Engineer: The target is a glycoside hydrolase 131 catalytic N-terminal domain-containing protein from leotiomyceta, and the design is an 85-residue helical minibinder.

Target sequence: MKSQTLSALASLASLASAELLWDGRFNDVETAEDIAEWSWENQVGPYQYYIHGPGPVTEYLELSPDHGNPADTSSAQGAKITLTDTAYWNGQNMRRTELIPNTQAAISSGKVFYHFSIRRGEENPPAAAREHQIAFFESHFTELKSGGPGHEDNQLRWLVGGQDQWETAWEADVWHNIAYEIDFSGGSVGLWHSTGADPLEQVVAPVSASAQSNGQDWHVGVLELPVNGEPDDVEDLFFSGVYIEDGEITTDVSGPA

Starting binder: SEEEEDEKFAYELLEEAYFLAIRASYLAYNAQDRGEWNEEVKEGIRDIVDELEEALDEIEELGVEALEGHVEALREIARGLREQL

Where do they meet?

Analyst: At a site of strands and loops, where the target presents aromatic W40, Y50 and W89 along with polar Q133, E138 and H140. All structures and binding effects here come from computation rather than experiment.

Engineer: Each trial alters the best design so far, the parent. What does R34G do?

Analyst: Binder R34, in helix 1, only grazes target L225 and P226. The replacement ranks worse, with no reliable binding pose. Little contact is at stake, so glycine may instead be loosening the helix.

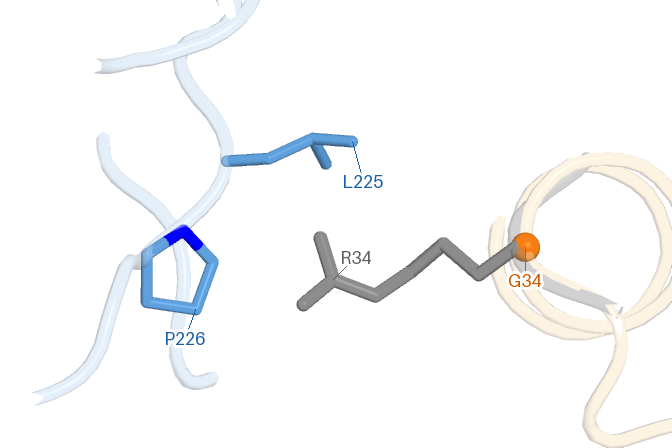
R34G overlaid on the parent's pose, with the old side chain gray, the new residue orange, and target L225 and P226 blue. In every panel, a dashed line is a polar contact in that particular model; the text counts only contacts that most of the models share.

Engineer: And D33L, next door?

Analyst: Binder D33 forms a salt bridge with target K145 but lies near the like-charged E131. Leucine is predicted to diminish binding, and its placement is uncertain. Losing the bridge probably outweighs relieving the repulsion.

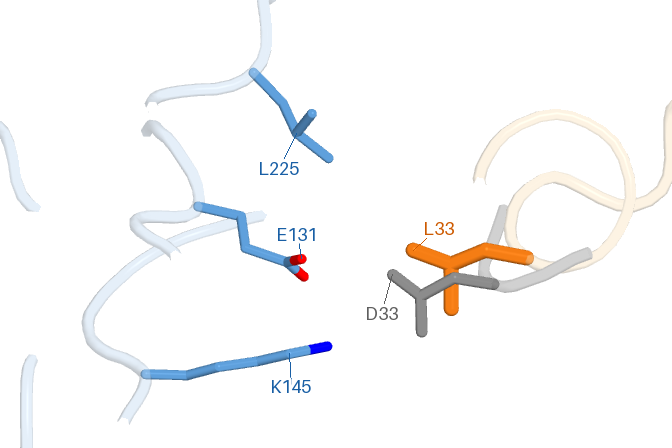
D33L with target E131, K145 and L225.

Engineer: What about S25R+N30W+A73S?

Analyst: In helix 1, binder S25 rests against target E138, while N30 hydrogen-bonds to target Q133 and touches L225. Binder A73, in helix 3, meets target N214. The combination ranks worse and has no dependable pose. The larger side chains could crowd the interface, but no replacement can be singled out.

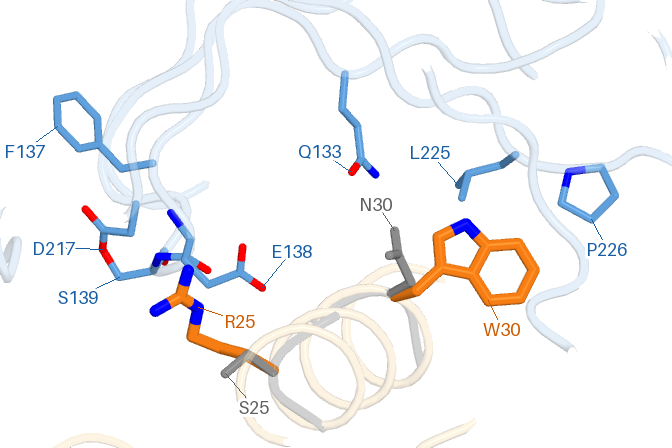
N30W and S25R overlaid on the parent's pose, near target Q133, E138 and L225.

Engineer: And N30T alone?

Analyst: This changes the asparagine that reaches target Q133 and L225. A weaker binder is expected, with unresolved geometry. Threonine is shorter and branched, so it may miss the hydrogen bond. The starting design remains the parent.

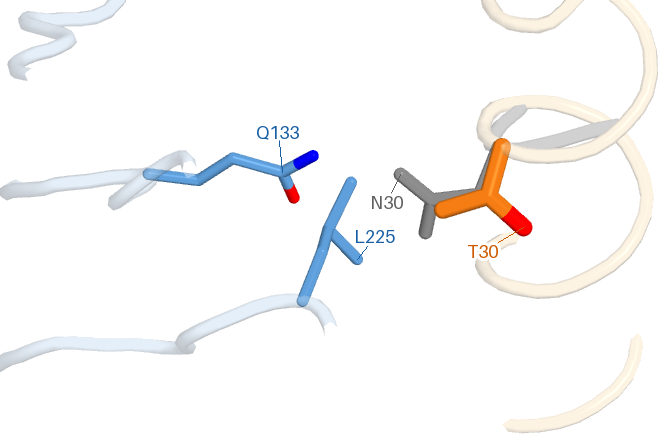
N30T overlaid on the parent's pose, beside target Q133 and L225.

Engineer: How does E15D+R23E+Y29L fare?

Analyst: All lie in helix 1. Binder E15 and R23 brush target W40 and Q92, respectively. Binder Y29 lies against target Q133 and H140 and hydrogen-bonds to E143 and K145. This trial ranks far better and becomes the parent.

The pose shifts. D15 touches target S39 and W40, hydrogen-bonding to the W40 backbone. E23 forms a salt bridge with target R96 and hydrogen bonds with Y50 and Q92, while L29 only skims target E138 and S139. Binder F19 gains contact with target Y50 and H52, and binder Y26 bonds to target Q133. Binder S25 and N30 lose their packing, and D33 moves away from target E131. The new polar pairings plausibly help, though the replacements' separate shares are unknown.

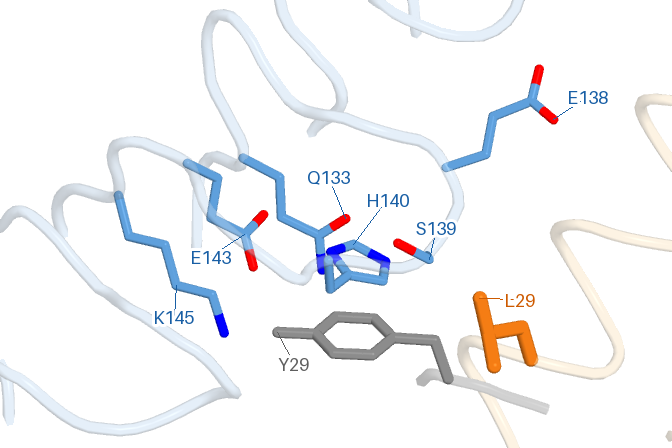
Y29L with target Q133, E138, S139, H140, E143 and K145.

Engineer: What does F19V do on this parent?

Analyst: Binder F19, in helix 1, nestles against target Y50, H52 and W89. Valine is predicted to diminish binding sharply, and no trustworthy pose emerges. This parent seems to depend on the ring's broad contact.

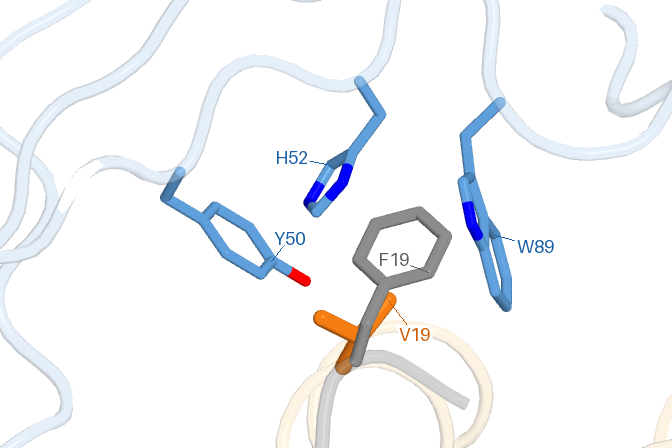
F19V with target Y50, H52 and W89.

Engineer: And L14N?

Analyst: Binder L14, earlier in that helix, leans on target W40. The variant ranks far worse and cannot be placed reliably. A polar amide is probably a poor substitute for leucine against tryptophan.

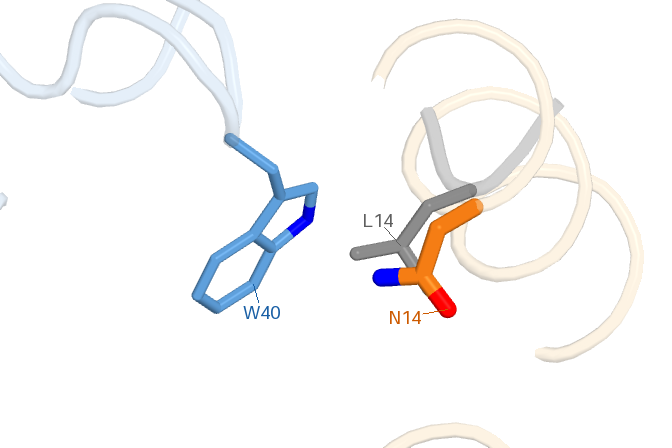
L14N overlaid on the parent's pose, beside target W40.

Engineer: What about F19I?

Analyst: It removes the same ring from target Y50, H52 and W89. A much weaker binder is expected, again without a clear pose. Hydrophobicity alone apparently cannot replace phenylalanine's shape in this parent.

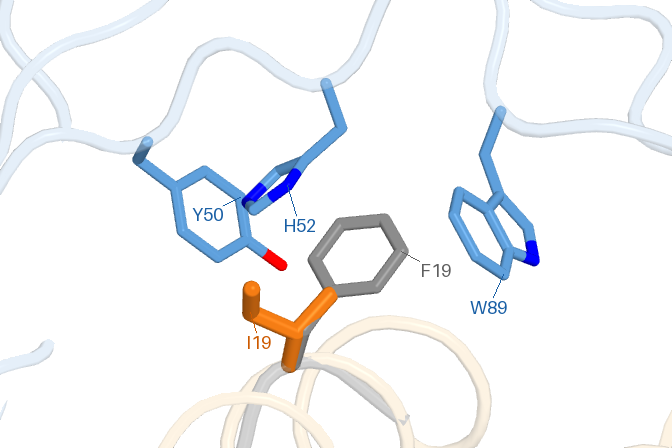
F19I overlaid on the parent's pose, near target Y50, H52 and W89.

Engineer: How about E23H?

Analyst: Binder E23 pairs with target R96 and hydrogen-bonds to Y50 and Q92. Histidine ranks far worse. Its contacts are uncertain, but being mostly neutral, it presumably forfeits the attraction to arginine.

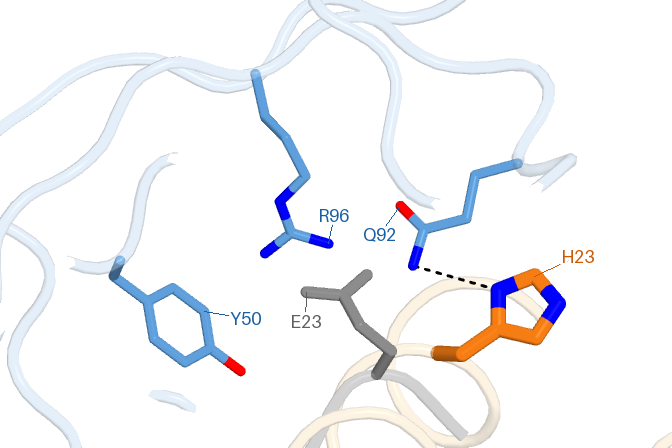
E23H with target Y50, Q92 and R96.

Engineer: And K8V?

Analyst: Binder K8, near the start of helix 1, makes only glancing contact with target E41. The replacement is predicted to diminish binding greatly, leaving the pose in doubt. So slight a contact hardly explains this, although longer-range charge attraction may matter.

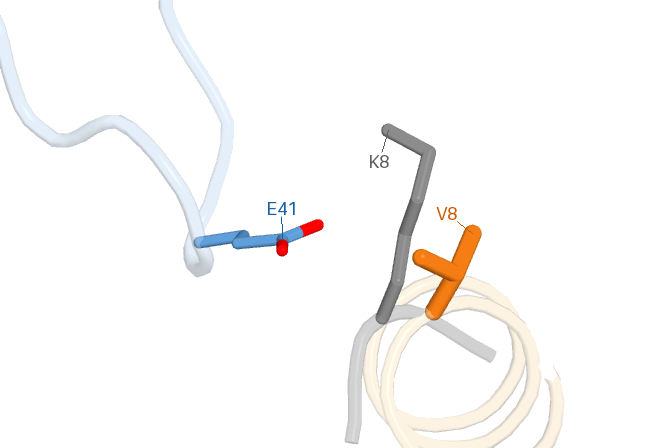
K8V with target E41.

Engineer: What happens with Y18F+F19Q+Y26F?

Analyst: Along helix 1, Y18 touches target W40, and F19 meets target Y50, H52 and W89. Binder Y26 hydrogen-bonds to target Q133 and sits against F136, H140 and L223. Together the replacements rank far worse, with no convincing pose. Losing the F19 ring is a plausible cause, but this trial cannot separate them.

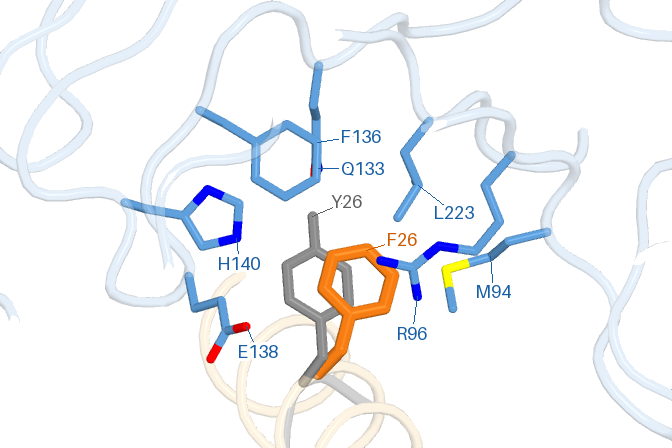
Y26F from the combined variant, overlaid on the parent's pose near target Q133, F136, H140 and L223.

Engineer: And Y26F by itself?

Analyst: That removes only the hydroxyl from the tyrosine that bonds to target Q133. The variant is expected to be a weaker binder. The ring still meets target F136, H140 and L223 and adds R96 and E138, but the hydrogen bond is gone. This partly polar pocket seems to want a polar tip.

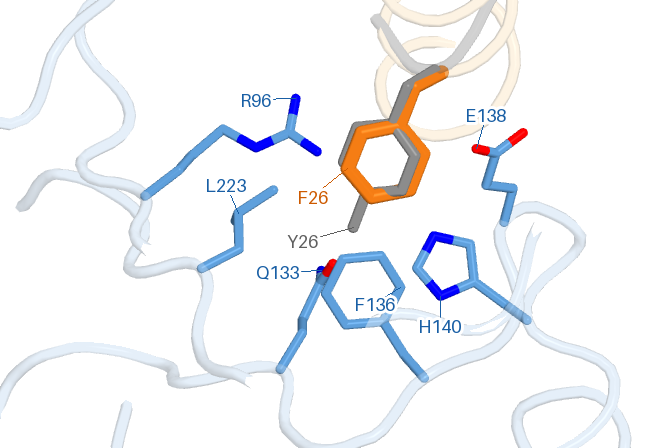
Y26F with target R96, Q133, F136, E138, H140 and L223.

Engineer: What about Y26K?

Analyst: Here the whole tyrosine side chain leaves its place among target Q133, F136, H140 and L223. Lysine is predicted to boost binding and is carried forward. Its chain lies along target M94, F136, H140 and L223, and it hydrogen-bonds to Q133 and H140 and forms a salt bridge with E138. Binder N30 also regains target L225. Lysine likely helps by keeping both packing and hydrogen bonding while adding a complementary charge.

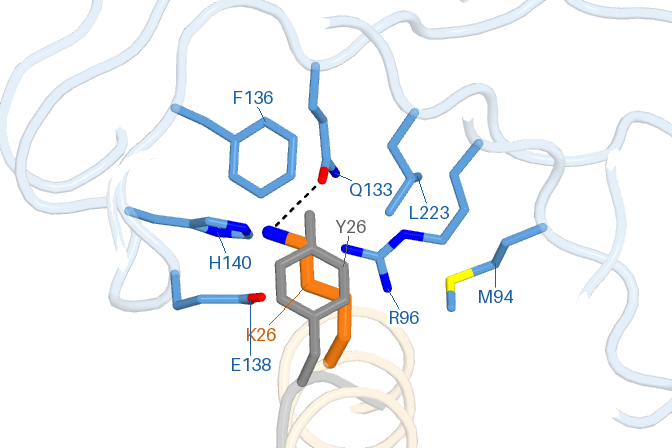
Y26K with target M94, Q133, F136, E138, H140 and L223.

Engineer: And F19V on the parent carrying K26?

Analyst: Binder F19 still contacts target Y50, H52 and W89. This time valine ranks better, and the variant becomes the parent. V19 keeps target H52 and W89, and binder I48, in helix 2, now reaches W89 too. The same replacement ranks far worse alongside Y26, so its effect depends on position 26. Perhaps lysine anchors the helix well enough for a smaller side chain to settle in.

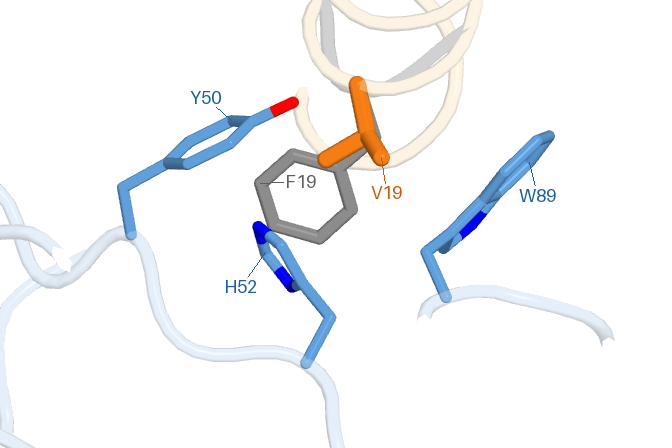
F19V with target Y50, H52 and W89.

Engineer: What does K26D do?

Analyst: In this parent, K26 lies against target M94, F136, E138 and L223, hydrogen-bonding to H140 and the E138 backbone. A far weaker binder is expected with aspartate. The binder adopts a different pose, where D26 forms a salt bridge with target R96 but sits near negatively charged E138. Repulsion and lost packing probably outweigh that bridge.

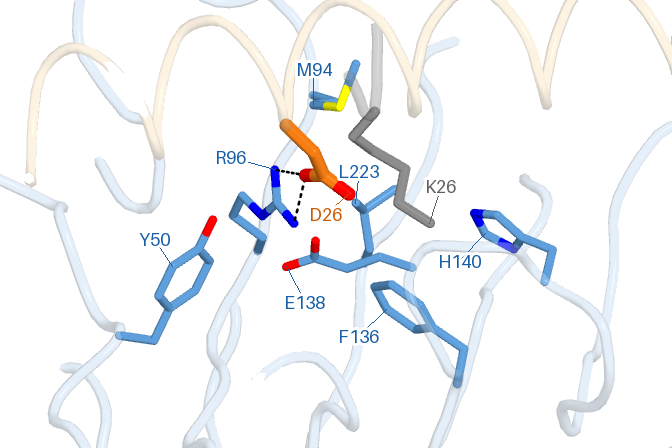
K26D with target M94, R96, F136, E138, H140 and L223.

Engineer: Which design is best overall?

Analyst: The one carrying E15D+F19V+R23E+Y26K+Y29L. It ranks far better than the start and has a confidently predicted interface.

Its sequence: SEEEEDEKFAYELLDEAYVLAIEASKLALNAQDRGEWNEEVKEGIRDIVDELEEALDEIEELGVEALEGHVEALREIARGLREQL

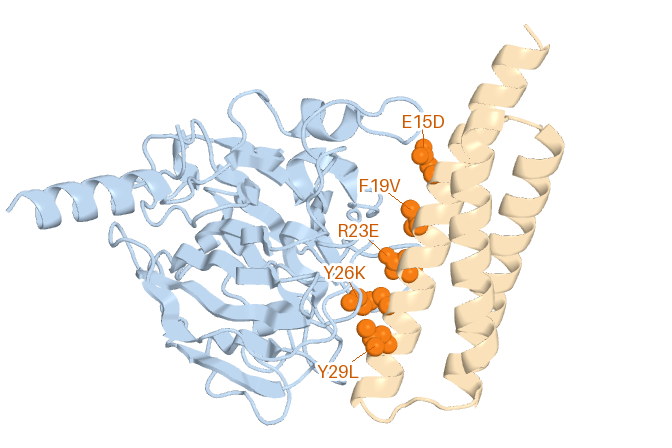
The final complex, with the target pale blue, the binder pale orange and side chains that differ from the start as orange spheres.

Engineer: So what does this target want from a binder?

Analyst: The predictions favor an interface carried by helix 1. Binder Y11, L14 and Y18, helped by H70 from helix 3, cover target W40, and D15 bonds to its backbone. Charges should complement the target: binder K8 near target E41, binder E23 at target R96, and a long, positive K26 beside target E138. Binder N30, D33 and R34 supply hydrogen bonds in the final design, though their replacements rank worse only as judged on the starting one. Position 19 suits a hydrophobic side chain against target W89, with phenylalanine preferred alongside Y26 and valine alongside K26.

The predictions disfavor asparagine at 14, removing the charge at 8 or 23, and an acidic or purely nonpolar side chain at 26. They also caution against assuming that a replacement behaves alike on every parent.